Fitting a nanobody to a DUF3572 domain

The surface this nanobody covers is made of several short stretches of helix and the loops beside them, including the target's C-terminal tail. The target is a DUF3572 domain-containing protein from Paracoccaceae.

Target sequence: MAAAGRNSPTDFAEALALKALEFLSRRGDLLNVFLGSTGMSADDLRARLSDPEVLAAAMDFLMLDDRWVVDFATEAGINPEKILAVRRQLPGGDLPHWT

Starting nanobody: QVQLVESGGGLVQAGGSLRLACIASGRTSLIHAMAWFRQAPGKEREFVAAINWRDGSTYYGESVKGRFTISRDNAKNTVYLQMNRLKPEDTAVYFCAARNISLGPPSSPKGYQFWGQGTQVTVSS

The predicted pose of the binder on its target:
């Protein structure tokens, strides 16, 4: 039996963000650029893998390039348009409203 | 995917004032902070000021604190730098920068993913 699906949208977003970090780690030196952009060392990242702010930053980094977003979404088996909605579930994801 | 265009630079006498503007376009809804950096010939790029886009928190380099003010107009996706009591040592190319990553120090250029072309500020004695 799969784990119960009562987890919040935030839990899904955090799990997806961890997969995004894994995706970045496998693509050339993207992880190194991410670490430089955030001011973290590799040890800092390893210690903070459950930190929602770090996870949010990983999604922000992924969204810098639409090609990365599409490739990641394909690997993760999700619609690329869902990436922004997922980002909103993480800290700092409340974007300006549209009128 | 964010474009930044600076304006307002020019030549000014020492003691004078200038106001720089930086207009952001493109995917601006992802911007977490905007900043000004400057670079004089032969010197490293220097942090001037930053503003957090959502809560308006501001940060200043020590050499400009008290003289420069960073502000924003969210409706126009514009950041301003009001520069007062200008000195010859403020002469530099001023660059607007944007950070779409929600984590990182405001004063490090590595934390900014998008940059403008720069605008020249020259302060004569």
């Amino acid at each position: 039996m799969a784990a119960a699906g009562r987890n919040s949208p935030t839990d899904f977003a955090e799990a997806l963000a961890l997969k995004a970090l894994e995706f970045l780690s496998r693509r050339g030196d993207l992880l190194n650029v991410f670490l430089g952009s955030t001011g973290m060392s590799a040890d800092d990242l390893r210690a903070r893998l459950s930190d929602p702010e770090v996870l949010a930053a990983a999604m922000d980094f992924l969204m810098l390039d639409d090609r990365w977003v599409v490739d990641f979404a394909t690997e993760a088996g999700i619609n690329p348009e869902k990436i922004l909605a997922v980002r909103r579930q993480l800290p700092g994801g409340d974007l300006p409203h549209w009128t | 995917q964010v474009q930044l265009v600076e304006s307002g630079g020019g030549l000014v006498q020492a003691g004078g004032s200038l106001r720089l503007a930086c207009i952001a376009s493109g995917r601006t809804s992802l911007i977490h902070a905007m900043a000004w950096f400057r670079q004089a010939p032969g010197k490293e790029r220097e942090f001037v000021a930053a503003i957090n886009w959502r809560d308006g928190s501001t940060y200043y380099g020590e050499s400009v604190k008290g003289r420069f003010t960073i502000s924003r107009d969210n409706a126009k996706n514009t950041v301003y730098l009001q520069m007062n009591r200008l000195k010859p040592e403020d002469t530099a190319v001023y660059f607007c920068a944007a950070r779409n990553i929600s984590l990182g120090p405001p004063s490090s250029p590595k934390g900014y993913q998008f940059w403008g072309q720069g605008t020249q500020v020259t302060v004569s004695s």

All structures here are computed, and every change in binding reflects a prediction model's assessment of the interface, with nothing measured. Residues are numbered sequentially along each chain, without an antibody numbering scheme. Mutations are always in the nanobody, and each variant is built on and compared with the working design, the best one so far.

Problem. R54 in CDR2 hydrogen-bonds to the backbone of target G92, and I101 in CDR3 packs against target A57, D60 and F61. What do R54Y and I101V do together?

Solution. Predicted affinity decreases sharply, and no reliable pose emerges. Tyrosine may be unable to replace arginine's long, flexible hydrogen-bond donor, but the two mutations cannot be separated here.

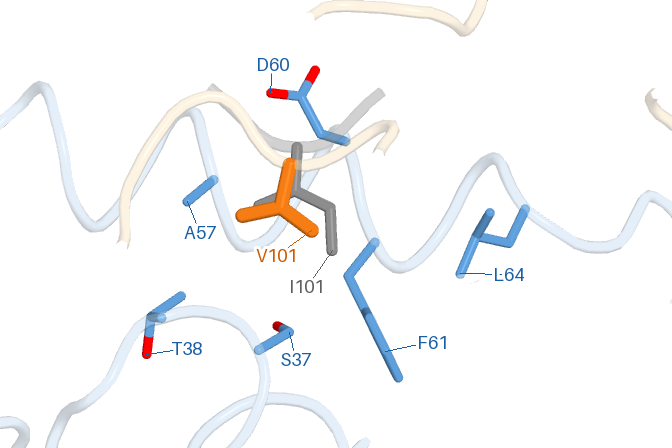
I101V near target A57, D60 and F61, with the old side chain gray, the new one orange and target residues blue. The close-ups each come from a single predicted structure, whose polar contacts are dashed; some don't hold up in repeat predictions, and the text doesn't count them.

Problem. In CDR3, L103 rests on target T38, M40, V54 and A57, while G104 grazes target S37 and T38. How does L103Q with G104T fare?

Solution. It is a far poorer predicted binder, with no dependable placement. Glutamine brings a polar amide to a mostly nonpolar patch, and threonine may restrict a turn that glycine allows.

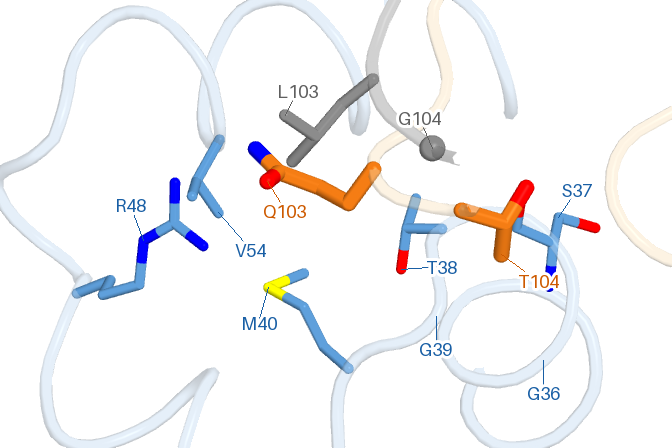
L103Q and G104T, laid onto the earlier pose, near target T38, M40 and V54.

Problem. S29 in CDR1 lightly touches target L95, P96 and W98, and K110 in CDR3 packs on target G36. What follows from S29V and K110L?

Solution. The variant underperforms in silico. V29 brushes only L95, and the backbone of L110 hydrogen-bonds to target S37. The added nonpolar side chains apparently find little to bury against.

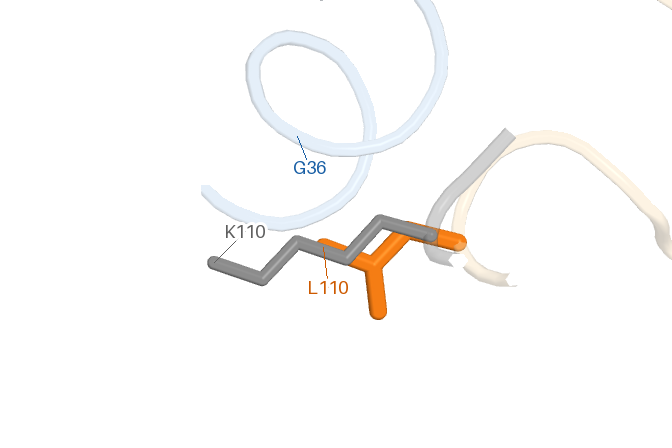
K110L beside target G36.

Problem. Suppose R54Y is paired with K110D, replacing the residues that contact target G92 and G36, respectively. What happens?

Solution. This is expected to be a much weaker binder, and the model cannot settle on a pose. Two positive charges go and a negative one arrives, which may suit this acidic target poorly. R54Y has now appeared in two large losses, though never alone.

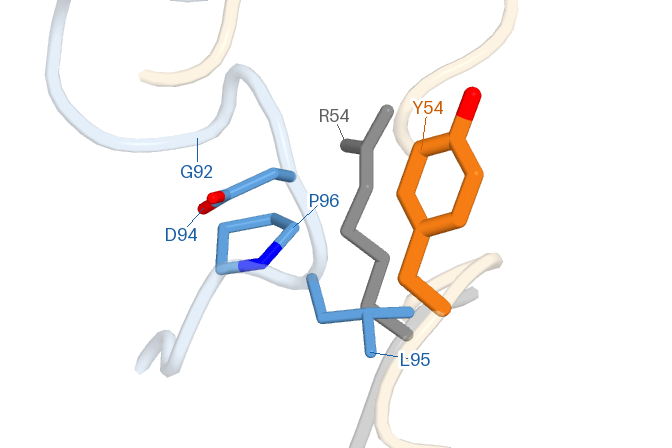
R54Y near target G92, D94, L95 and P96.

Problem. L30 in CDR1 grazes target L84 and L95, and G111 in CDR3 grazes target S37. What is the effect of L30F and G111L?

Solution. The pair is predicted to be very harmful, leaving no trustworthy complex. Both add bulk, and a leucine in place of glycine could crowd the loop or the target.

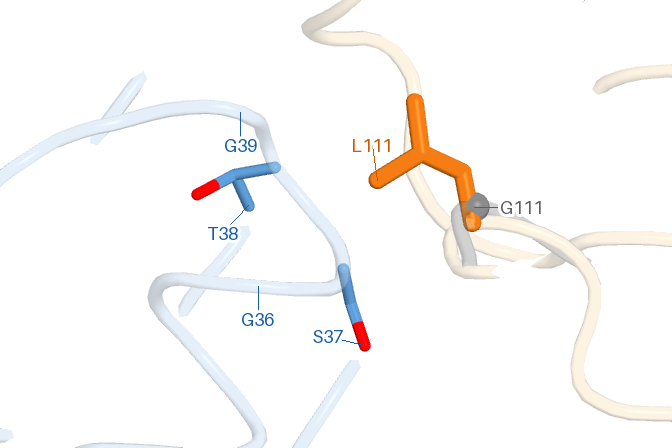
G111L, laid onto the earlier pose, beside target G36 to G39.

Problem. S108 in CDR3 has no consistent target contact, and G111 only brushes target S37. How do S108D and G111A perform?

Solution. Predicted affinity increases, and this becomes the working design. The contacts of the mutated residues barely change. Elsewhere, nanobody Q1 hydrogen-bonds to the backbone of target M63, and both Q1 and I101 pack on target L64. The effect may be indirect, perhaps through a steadier CDR3.

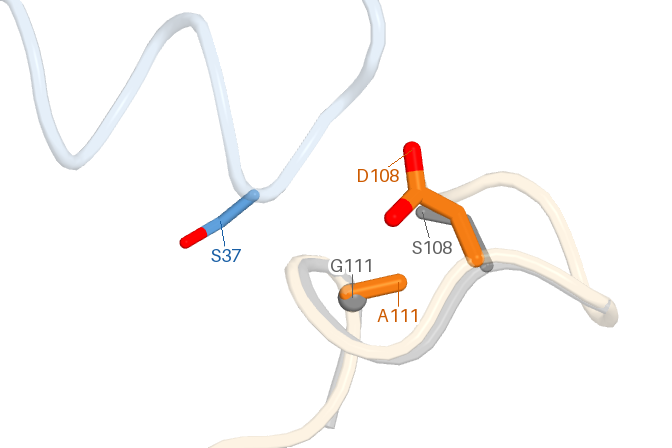
G111A and S108D, with target S37.

Problem. S102 in CDR3 hydrogen-bonds to target D60 through both backbone and side chain, and also to target R87. F114, in the same loop, packs on target L64. What comes of S102E and F114M?

Solution. The variant underperforms badly in silico and adopts a different pose. The backbone of E102 bonds to target E22, and M114 has no steady contact. In the old pose, glutamate would face the like charge of D60, a plausible cause of the move.

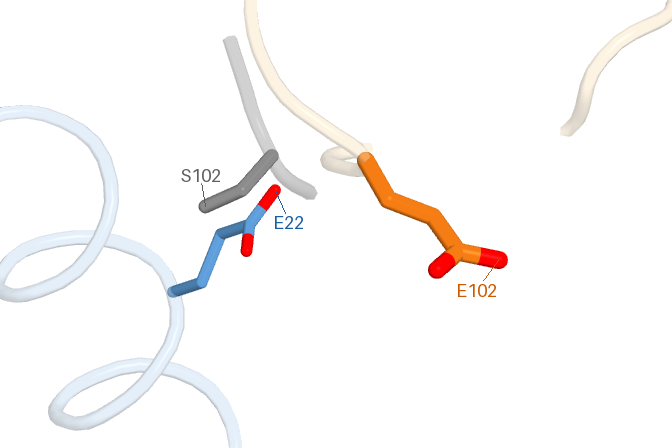
S102E near target E22, with the old binder laid onto the new pose.

Problem. G104 lies lightly against target S37 and T38, and F114 against target L64. What about G104D with F114L?

Solution. Predicted affinity decreases steeply, with no convincing pose. Position 104 may have little room for a side chain, though the loss of the aromatic ring at 114 could also matter.

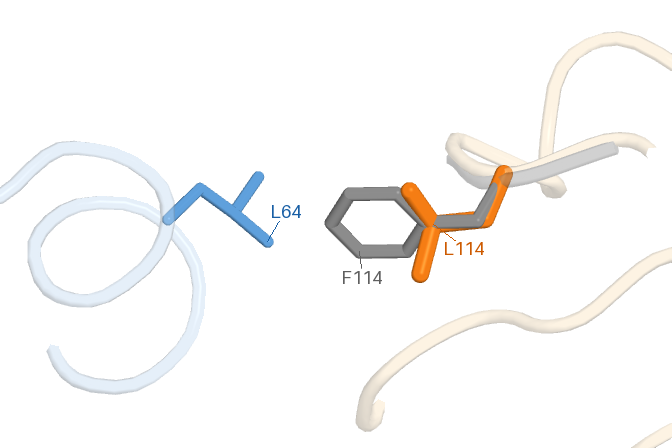
G104D's partner mutation F114L, laid onto the earlier pose, beside target L64.

Problem. W53 in CDR2 packs on target W98. I101 covers target A57, D60, F61 and L64, and L103 covers target T38, M40, V54 and A57. How does the combination W53Y, I101M and L103Y compare?

Solution. It is a poorer predicted binder. Y53 keeps W98, M101 trades D60 and L64 for target F34 and T38, and Y103 trades A57 for target E53. Nanobody R54 gains a salt bridge to E53, among other new contacts, but Q1 lets go of target M63 and L64. The longer CDR3 side chains may shift how the nanobody sits.

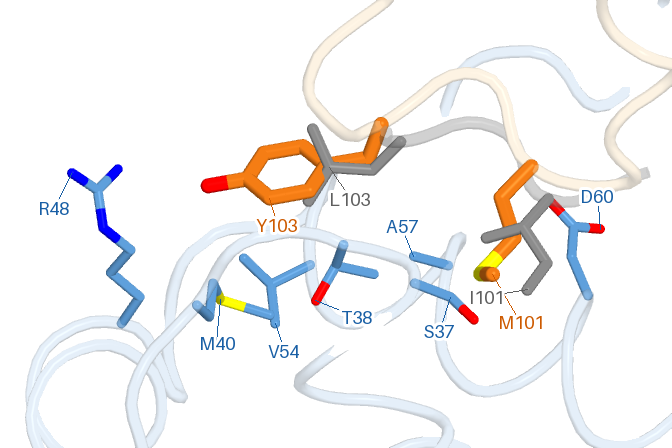
L103Y and I101M near target T38, M40, V54 and A57.

Problem. In the working design, L30 packs on target M63, while G104 skims target S37 and T38. What do L30M and G104R bring?

Solution. The result is expected to be a far weaker binder, and its placement is uncertain. Methionine is a mild replacement for leucine, so the large arginine at a glycine position is the likelier cause.

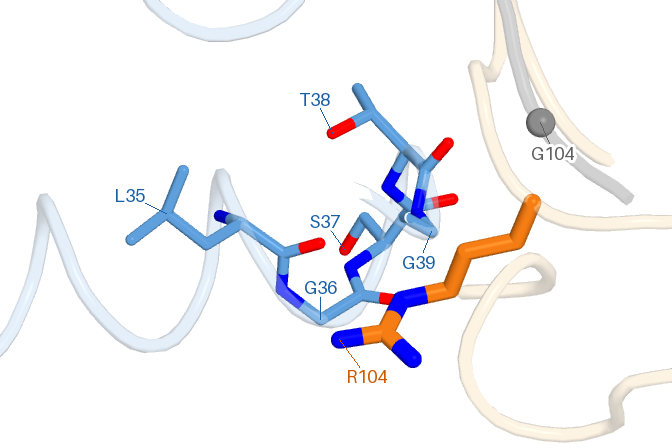
G104R, laid onto the earlier pose, beside target L35 to G39.

Problem. I31 in CDR1 packs on target W98, and P105 in CDR3 on target T38 and G39. How do I31W and P105T change things?

Solution. Together they are predicted to be harmful. W31 still meets W98, but T105 loses steady contact, as does Q1 with target M63 and the side of L64. New hydrogen bonds, from nanobody H32 to target D60 and from S102 to the backbone of target A57, do not compensate. Proline may have supplied both packing and loop shape.

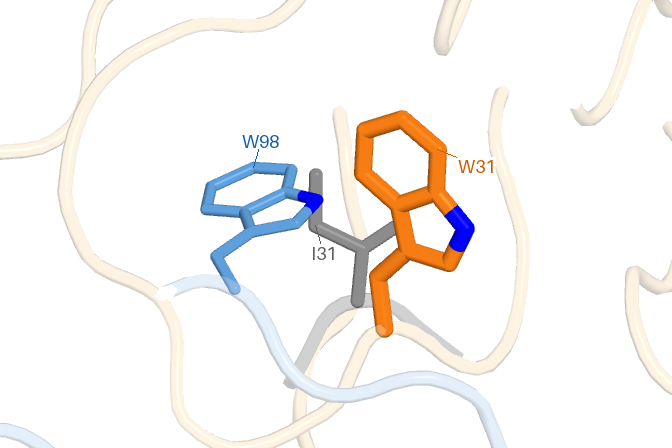
I31W beside target W98.

Problem. L30 touches target M63, S102 bonds to target D60 and R87, and A111 grazes target S37. What is the outcome of L30G, S102P and A111G?

Solution. Predicted affinity decreases greatly, and no credible pose remains. Proline has neither a backbone NH nor a hydroxyl to offer D60, making S102P the main suspect, although A111G also undoes part of an earlier gain.

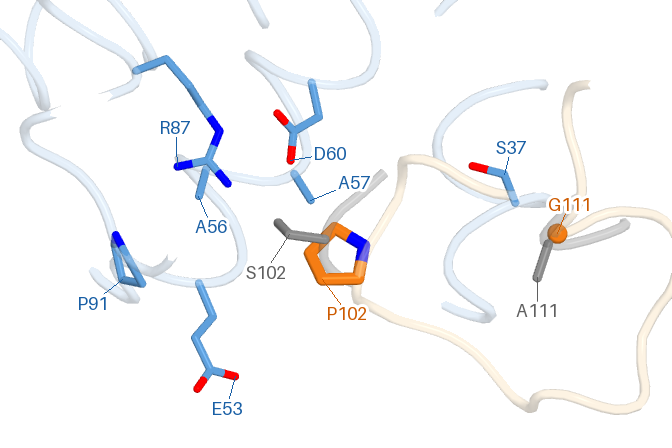
S102P and A111G, with target S37, A57, D60 and R87.

Problem. Now take L30G, I101V and L103I. L30 packs on target M63, I101 on target A57, D60, F61 and L64, and L103 on target T38, M40, V54 and A57. How does this variant do?

Solution. It outperforms the working design in silico and replaces it. G30 just brushes target L95, V101 keeps all but L64, and I103 exchanges M40 for target E53. The H32 bond to D60 and the S102 bond to A57 appear again, while Q1 stops packing on L64 and K110 loses a backbone bond to target S37. Compact, branched side chains may seat CDR3 more snugly, though no single mutation can be credited. Since L30G and I101V are tolerated here, their partners probably caused the earlier losses.

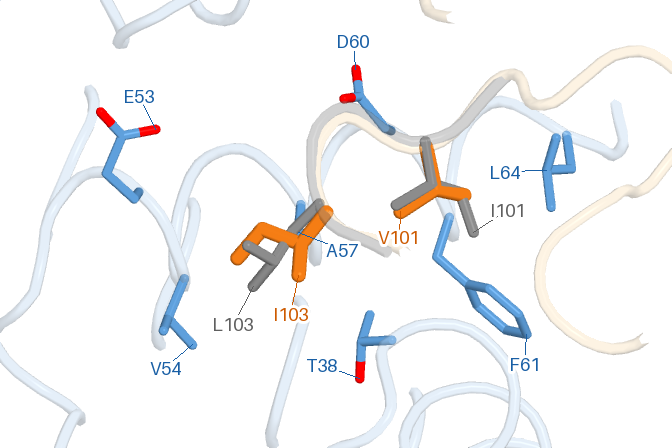
L103I and I101V near target T38, V54, A57, D60 and F61.

Problem. G30 grazes target L95, V101 sits on target A57, D60 and F61, and I103 on target T38, E53, V54 and A57. What do G30W, V101F and I103R do?

Solution. They are predicted to be strongly harmful, and the model finds no reliable fit. All three add bulk, and arginine also puts a charge on a largely nonpolar patch.

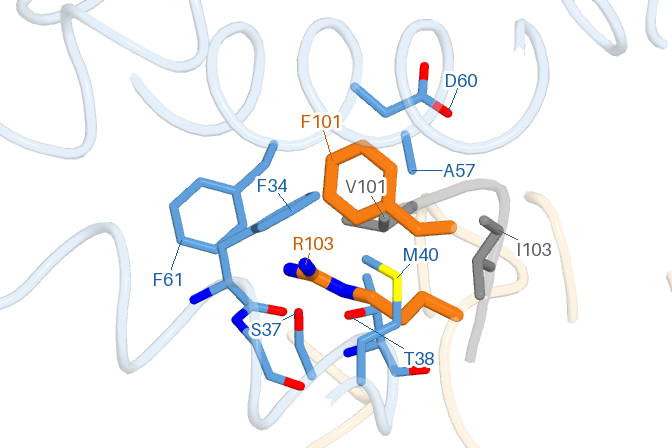
I103R and V101F, laid onto the earlier pose, near target T38, M40, A57 and F61.

Problem. S29 lightly touches target L95, and N100 in CDR3 lightly touches target D60 and L64. What results from S29Y and N100F?

Solution. This is a better predicted binder and becomes the working design. F100 packs on L64 as nanobody F114 leaves it, while Y29 makes no steady contact. A phenyl ring should suit leucine better than an amide does, so N100F is the likelier contributor, although it is not tested alone.

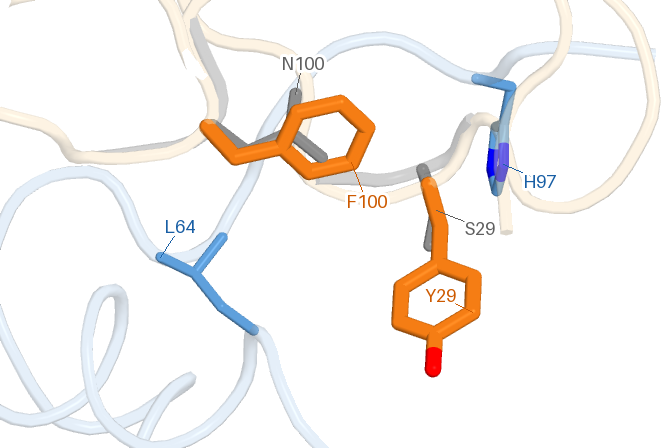
S29Y and N100F, with target L64 and H97.

Problem. G30 brushes target L95, I103 packs on target T38, E53, V54 and A57, and G104 skims target S37 and T38. How do G30L, I103D and G104N fare?

Solution. The variant falls far short of the working design in silico, without a dependable pose. Aspartate would lie on nonpolar residues and near the like-charged E53, and glycine 104 is lost too. Leucine at 30 was compatible with earlier designs, so it is less suspect.

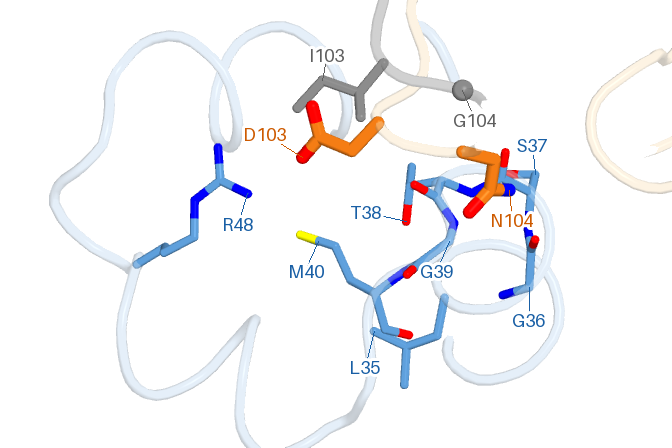
I103D and G104N, laid onto the earlier pose, near target S37, T38 and M40.

Problem. S102 hydrogen-bonds to target D60 and the backbone of target A57, and G104 grazes target S37 and T38. What is the effect of S102T and G104E?

Solution. Predicted affinity decreases markedly, and the complex is poorly defined. Threonine keeps a hydroxyl, but its methyl group may crowd the site. Glutamate at 104 may fit no better than the other replacements there.

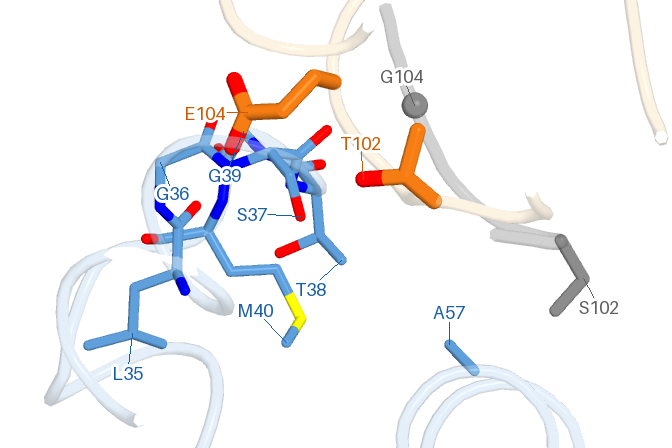
S102T and G104E, laid onto the earlier pose, near target S37, T38 and A57.

The best design overall carries S29Y, L30G, N100F, I101V, L103I, S108D and G111A. It has a confidently modelled interface and is expected to be a much stronger binder than the starting nanobody.

Final sequence: QVQLVESGGGLVQAGGSLRLACIASGRTYGIHAMAWFRQAPGKEREFVAAINWRDGSTYYGESVKGRFTISRDNAKNTVYLQMNRLKPEDTAVYFCAARFVSIGPPSDPKAYQFWGQGTQVTVSS

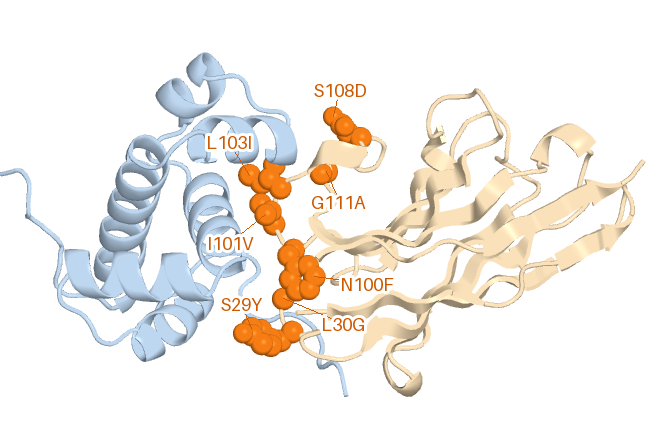
The final complex, with the target pale blue, the nanobody pale orange and side chains that differ from the start as orange spheres.

The predictions favor a CDR3 that lays nonpolar side chains along the target's helices: an aromatic at 100 against L64, and compact aliphatic residues at 101, against A57 and F61, and at 103, against T38, V54 and A57. Between them, a serine at 102 hydrogen-bonds to target D60, helped by H32 from CDR1. Glycine at 104 and proline at 105 follow the target around T38, and a small residue suits 111.

The target's tail provides a second anchor in the model. Nanobody A24, T28, I31, W53 and N77 gather around target W98, A75 and N77 bond to target T99, and R54 bonds to the backbone of target G92.

The predictions disfavor polar or charged residues at 103, large ones at 101 and 111, and replacement of R54, S102 or G104. Every variant that altered one of those last three lost heavily, although each also carried another mutation, so these preferences remain inferences.